# Reading an antibody interface on a STAS domain

The target was a STAS domain-containing protein from Shewanella, and the sequence used may represent just one domain of it. The site lay along an exposed stretch of β-strand and the loop-like C-terminal tail. Every structure and every verdict on binding here came from prediction, not measurement.

Target sequence: MTDQTIKLDSELTIRNIQPIFARLSELLTHDKLLHIDVSQLSRVDTAGAQLLYLFSQTCNARSLKVEWQGGQPELRSNLKSLGIVIPELQSDTQEKML

Starting antibody Fv: VH: QVQLQESGPGLVAPSQSLSITCTVSGFSLTKYYVNWVRQPPGKGLEWLGMISYDGDEYYNSALKSRLSISKDNSKSQVFLKMNSLHTDDTARYYCARRVYRFLLYWGQGTTLTVSS VL: DIVLTQSPASLSASVGETVTITCRASGNIYVYLAWYQQKQGKSPQLLVYYTEDLLDGVPSRFSGSGSGTQYSLKINSLQPDDFGSYYCQHRESGLITFGGGTKLEIK

Heavy- and light-chain residues carry the prefixes H: and L:, and are numbered sequentially along each chain, not by an antibody scheme. Unprefixed residues belong to the target. Each round mutated the current lead, initially the starting Fv, and mutations were carried forward only where stated.

## CDR-H3 and the contacts around it

Round 1 tested H:V99L, where the valine's backbone hydrogen-bonded to E95. Against the current lead, the predicted outcome was a wash. The leucine only grazed E95, so the longer side chain apparently offered nothing useful.

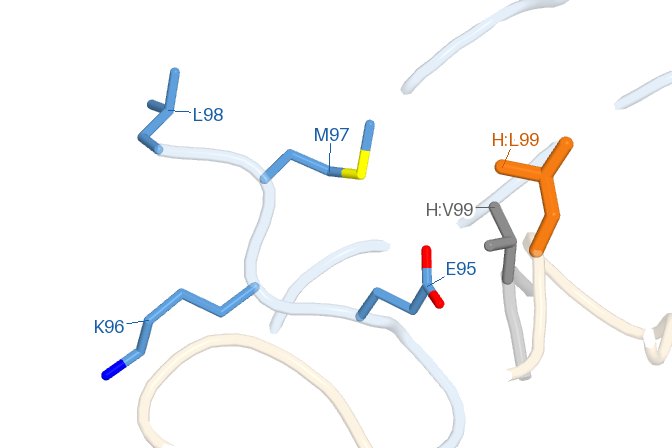
H:V99L is shown near E95, K96, M97 and L98, with the old side chain gray, the new one orange and target residues blue. Only one of the repeated predictions is pictured each time, with dashes for its possible hydrogen bonds; the text goes by what most predictions agree on, which may be fewer bonds.

Round 2 combined H:Y100Q with L:V31L. The tyrosine had packed against H35, E67 and M97, hydrogen-bonded to H35 and made a backbone hydrogen bond with E95; the valine had rested on K65. Predicted binding suffered badly. No reliable pose emerged. Glutamine lacks the broad ring that spanned strand and tail, a plausible cost, though the light-chain mutation may also have contributed.

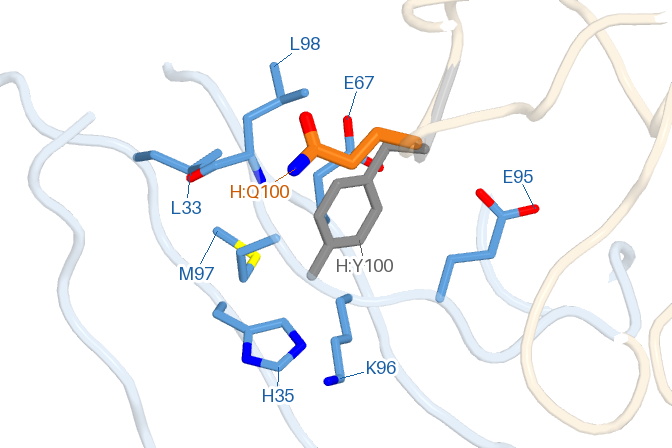
H:Y100Q is shown near H35, E67, E95 and M97, with the variant laid onto the earlier pose.

Round 3 introduced H:Y33T/R98Y/F102Y and L:Y30L. H:Y33 had packed on T93, H:R98 had formed a salt bridge with E95, and L:Y30 had lain against N60; H:F102 had no steady contact. The modelled complex appeared far less stable than the current lead. Its geometry was uncertain, and losing a positive charge beside the acidic tail was only one possible cause.

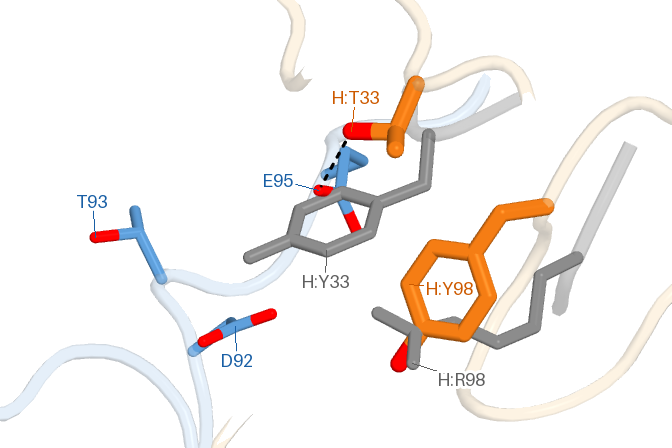
H:Y33T/R98Y is shown with D92, T93 and E95.

Round 4 made H:R98S/L104I and L:Y32R/Y49W. Besides the arginine paired with E95, this replaced L:Y32, hydrogen-bonded to the V66 backbone, and L:Y49, packed on M1. H:L104 had no lasting contact. Predicted affinity was lost. The variant could not be placed confidently, although its two lost polar partners were reasonable suspects.

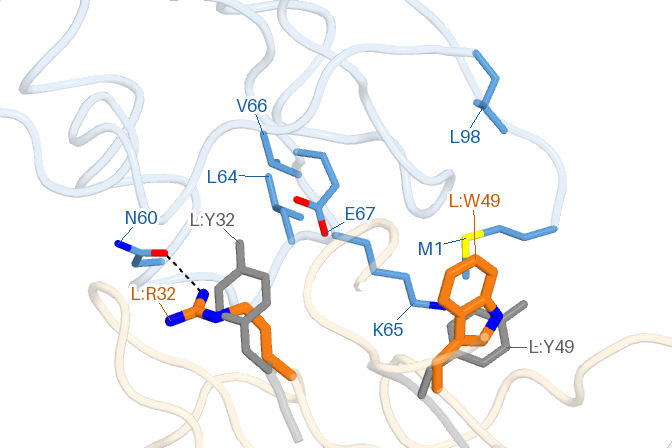
L:Y32R/Y49W is shown with M1, N60, K65 and V66.

## CDR-L1, CDR-H1 and the strand face

Round 5 tried L:V31H/Y32L, changing the neighbours that touched K65 and the V66 backbone. Predicted engagement of the target waned sharply, leaving no trustworthy pose. Leucine has no hydroxyl to offer an exposed strand backbone, and histidine is bulkier than valine; either could have mattered.

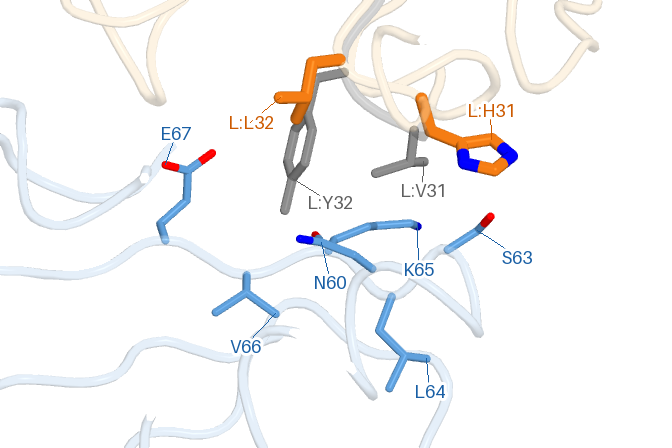
L:V31H/Y32L is shown along L64, K65 and V66, with the variant laid onto the earlier pose.

Round 6 made the single mutation H:Y33N, replacing the ring that packed on T93. The predicted outcome was a gain, and this variant became the current lead. The asparagine hydrogen-bonded to D92. H:R97 took over the E95 salt bridge from H:R98, H:V99 packed on E95, and H:R101 gained a salt bridge with E88. A small amide probably suited this acidic stretch better than a ring, letting the tail settle differently among the arginines.

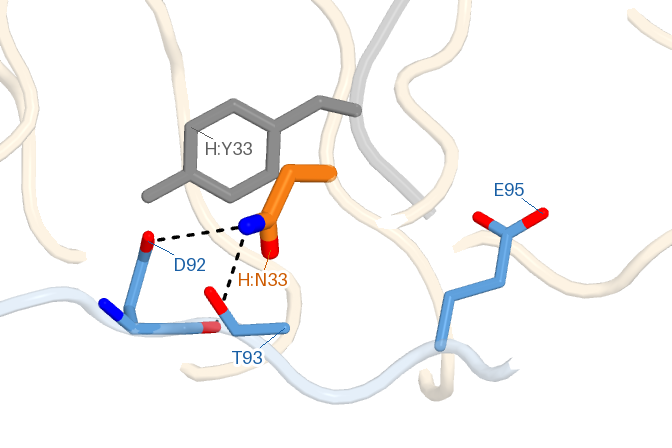
H:Y33N is shown beside D92, T93 and E95.

Round 7 combined H:Y32R/Y53L with L:V31H/Y50I. H:Y32 had packed on E95, H:Y53 had grazed D92, and L:V31 had touched K65. L:Y50 had covered L33, K65 and E67 while hydrogen-bonding to E67. Predicted binding suffered heavily. With no dependable pose, the cause remained open, but isoleucine could supply neither the flat face nor the hydroxyl of L:Y50.

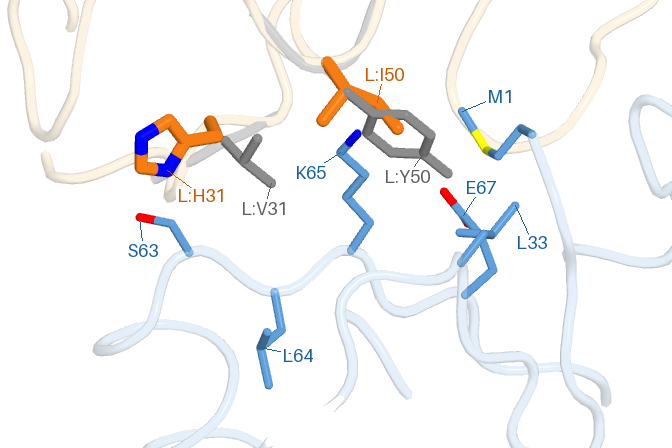
L:V31H/Y50I is shown near L33, S63, K65 and E67, with the variant laid onto the earlier pose.

Round 8 paired H:Y100N with L:Y50W. Both tyrosines had touched L33 and E67, and H:Y100 had also packed on H35, K96 and M97 and hydrogen-bonded to the M97 backbone. The modelled complex appeared much less stable than the current lead, and its arrangement was unresolved. Asparagine probably covered too little surface, while tryptophan kept an aromatic face but changed its size and hydrogen-bonding geometry. Their effects could not be separated.

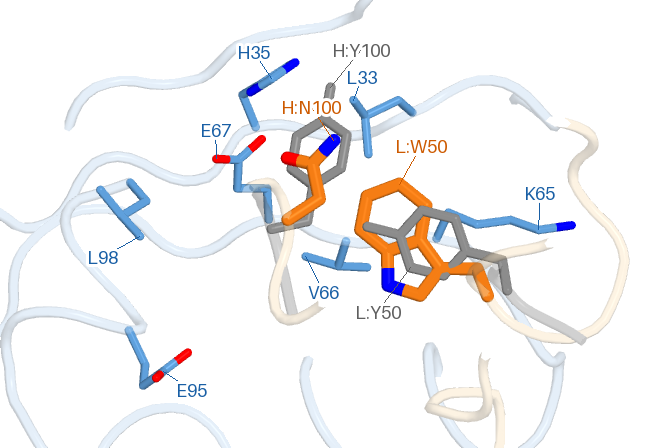
H:Y100N/L:Y50W is shown with L33, H35, K65 and E67.

## CDR-H2, CDR-L3 and the target's tail

Round 9 introduced H:Y53N/D54E and L:S93G/G94Y. H:Y53 had only brushed D92, and L:S93 had brushed P87 and Q90; the other two had no steady contacts. Predicted affinity rose substantially, and all four mutations entered the current lead.

H:N53 hydrogen-bonded to S91 and packed on D92. H:E54 packed on P73, formed a salt bridge with R76 and hydrogen-bonded to S91, plausibly because glutamate reaches farther than aspartate. The L:G93 backbone bonded to E88 and Q90, and L:Y94 packed on Q90. Nearby, T93 gained backbone hydrogen bonding with H:K31 and packing from H:Y32. The set seemed to secure the tail from both chains, but no single mutation could be credited.

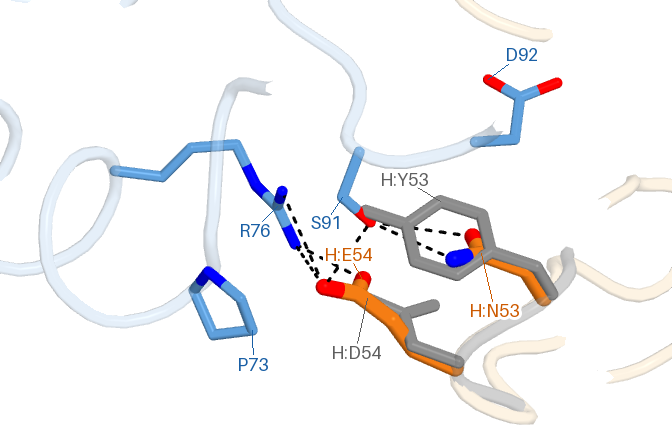
H:Y53N/D54E is shown with P73, R76, S91 and D92, with the old binder laid onto the new pose.

Round 10 tested L:Y50T/G93A, altering the tyrosine over L33, K65 and E67 and the glycine whose backbone bonded to E88 and Q90. Predicted engagement fell steeply. No convincing pose was found. Threonine's hydroxyl has much less reach than tyrosine's, and alanine's methyl might have disturbed the close backbone approach.

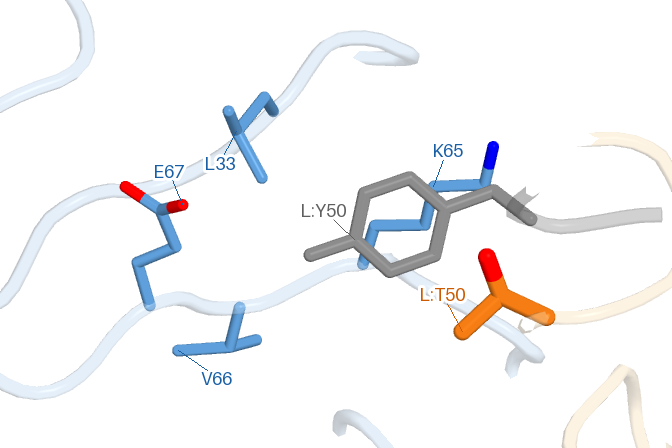
L:Y50T is shown with L33, K65, V66 and E67.

Round 11 made H:N33T/E54L/R97N and L:D56F. The heavy-chain residues had held D92, the P73/R76/S91 patch and E95, respectively, while L:D56 had skimmed L98. The predicted outcome was a large loss. H:T33 still packed on D92 but made no hydrogen bond, H:L54 merely grazed S91, and neither H:N97 nor L:F56 found a steady partner. The grip of H:K31 and H:Y32 on T93 also disappeared. Removing several polar anchors together probably loosened the tail.

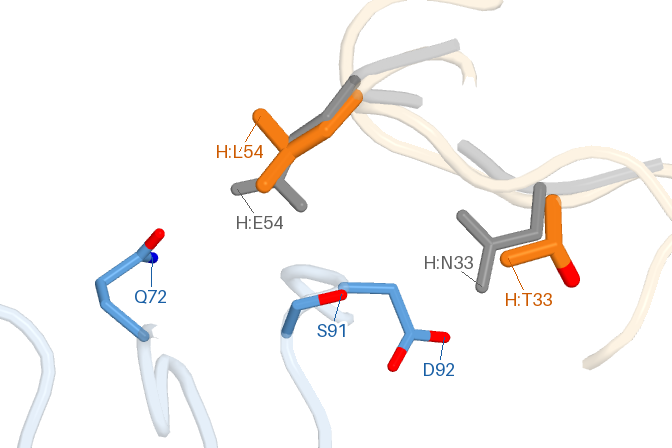
H:N33T/E54L is shown near Q72, S91 and D92, with the old binder laid onto the new pose.

Round 12 combined H:N53R/E54S/V99L with L:Y94D. The CDR-H2 pair had engaged S91, D92, P73 and R76, H:V99 had packed on E95 and M97, and L:Y94 had packed on Q90. Predicted binding suffered. H:S54 made no stable contact, the other replacements touched the tail only lightly, and H:K31 and H:Y32 again released T93. Since H:V99L had been neutral in an earlier background, the other mutations were likelier causes. Notably, arginine beside D92 did not produce a salt bridge.

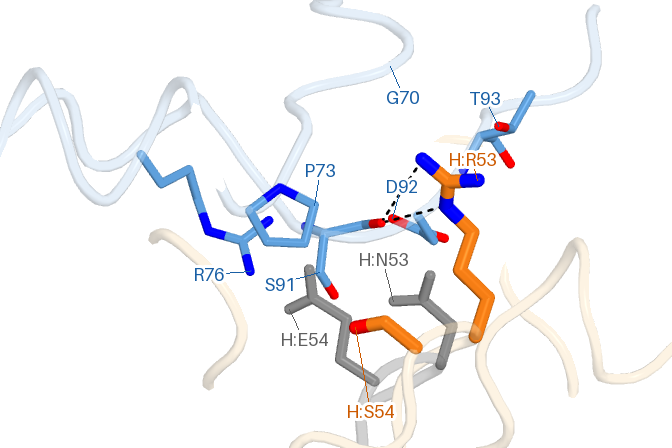
H:N53R/E54S is shown with P73, R76, S91 and D92.

Round 13 tried L:V31I/Y94I, where valine had packed on S63 and K65 and tyrosine on Q90. The modelled complex appeared far less stable than the current lead. L:I31 kept both partners and L:Y32 gained a hydrogen bond to N60, but L:I94 lost Q90. Across the interface, the backbone-to-backbone bond from H:K31 to T93, the H:Y32 bond to E95 and the H:N33 packing on D92 vanished. This suggested that the ring had helped position the tail, though the extra bulk at L:31 could not be excluded.

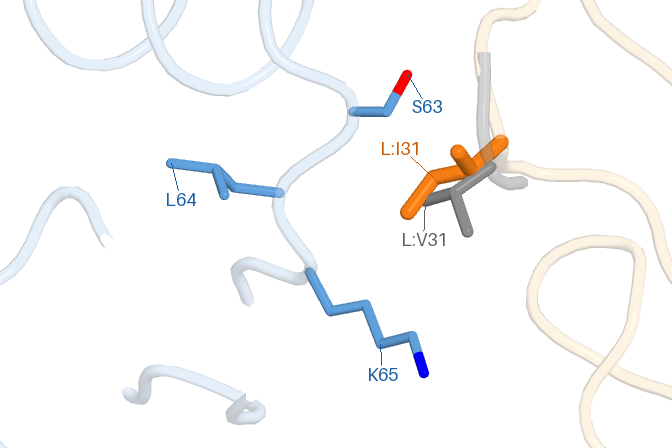
L:V31I is shown beside S63, L64 and K65.

## The light chain along strand and tail

Round 14 made L:Y49R/D53E. The framework tyrosine had packed on M97, and the aspartate had formed a salt bridge with K65. Predicted affinity declined. L:E53 kept the bridge and added packing on K65, and H:R101 packed on E67, but L:R49 had no steady contact. Also lost were a backbone bond between H:K31 and T93, H:E54 packing on P73 and the H:Y100 bond to M97. Putting a charge in place of the ring beside a hydrophobic methionine seemed the likelier problem.

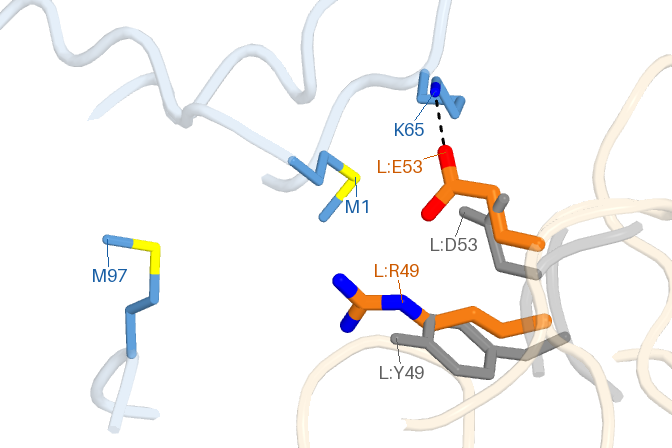
L:Y49R/D53E is shown with M1, K65 and M97.

Round 15 tested L:R91K/L95I. The arginine had formed a salt bridge with E88 and a hydrogen bond with Q90, while the leucine had no persistent contact. Predicted engagement intensified, and both mutations joined the current lead. L:K91 retained the E88 bridge, and L:I95 remained without a steady partner. H:R98 took up hydrogen bonding to Q90 and L:D56 packed on L98, while H:R101 lost its bridge to E88. These exchanges did not clearly explain the gain.

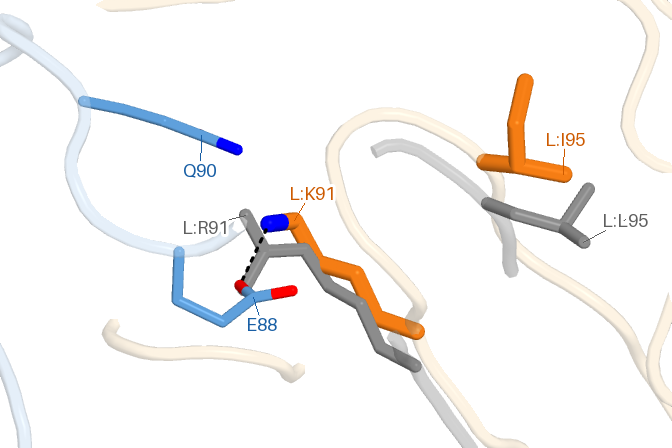
L:R91K/L95I is shown near E88 and Q90.

Round 16 introduced H:Y32N/N53D/L104Y and L:Y50N. H:Y32 had contacted T93 and E95, H:N53 had held S91 and D92, H:L104 had packed on M97, and L:Y50 had covered L33, K65 and E67. The predicted outcome was a severe loss, with no credible pose. Two contacting rings were gone, and a new negative charge near D92 may have added repulsion.

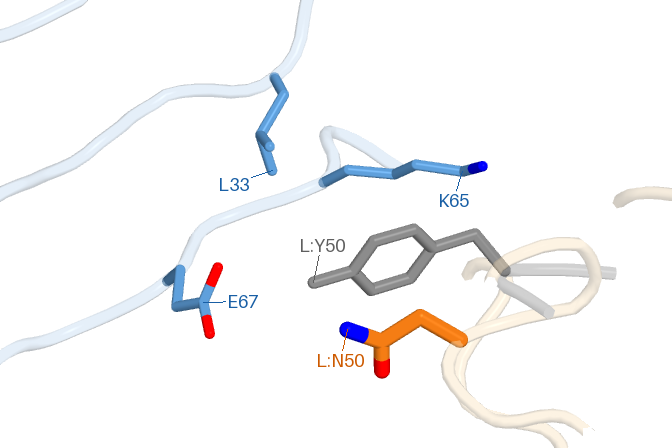
L:Y50N is shown with L33, K65 and E67.

Round 17 made L:V31Y alone, at the valine packed on K65. Predicted binding suffered greatly. The tyrosine packed on and hydrogen-bonded to S63 instead, while the L:Y32 bond to the V66 backbone, the H:E54 bond to S91 and the L:K91 bridge to E88 were lost. The larger side chain probably shifted the docking, so its new bond came at the expense of established ones.

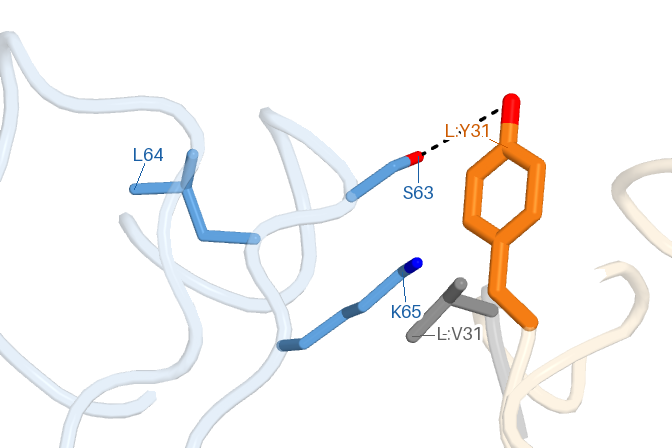
L:V31Y is shown beside S63, L64 and K65.

## The whole interface

The best design was the lead from round 15, carrying H:Y33N/Y53N/D54E and L:R91K/S93G/G94Y/L95I. It was predicted to bind far better than the starting Fv, with a confidently modelled interface.

Final sequence: VH: QVQLQESGPGLVAPSQSLSITCTVSGFSLTKYNVNWVRQPPGKGLEWLGMISNEGDEYYNSALKSRLSISKDNSKSQVFLKMNSLHTDDTARYYCARRVYRFLLYWGQGTTLTVSS VL: DIVLTQSPASLSASVGETVTITCRASGNIYVYLAWYQQKQGKSPQLLVYYTEDLLDGVPSRFSGSGSGTQYSLKINSLQPDDFGSYYCQHKEGYIITFGGGTKLEIK

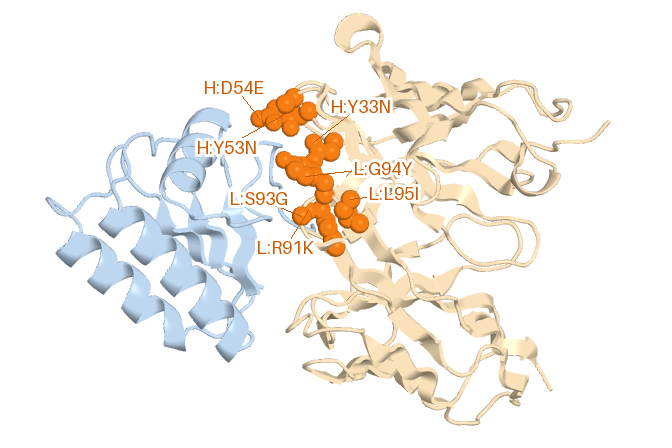
The final complex is shown with the target pale blue, the binder pale orange and side chains that differ from the start as orange spheres.

On the strand face, the predictions favored tyrosines: H:Y100 bridging L33, H35 and E67 to the tail, L:Y50 over K65 and E67, and L:Y32 bonding to the L64 and V66 backbone. A compact valine at L:31 and an acid at L:53 suited K65, while H:R101 paired with E67.

Along the tail, they favored small amides at H:33 and H:53 for D92 and S91, with glutamate at H:54 reaching R76. Positive charges at H:97, H:98 and L:91 met E95, D92 and E88. Glycine at L:93 and tyrosine at L:94 accommodated Q90, H:K31 and H:Y32 held T93, and nonpolar surfaces, including H:V99, H:L104 and L:Y49, surrounded M97.

The predictions argued against enlarging L:31, replacing the strand-facing tyrosines, stripping the tail's polar partners or putting a charge at L:49. Most of these preferences were inferred from combined mutations; only the benefit of H:Y33N, the cost of L:V31Y and the neutrality of H:V99L were isolated.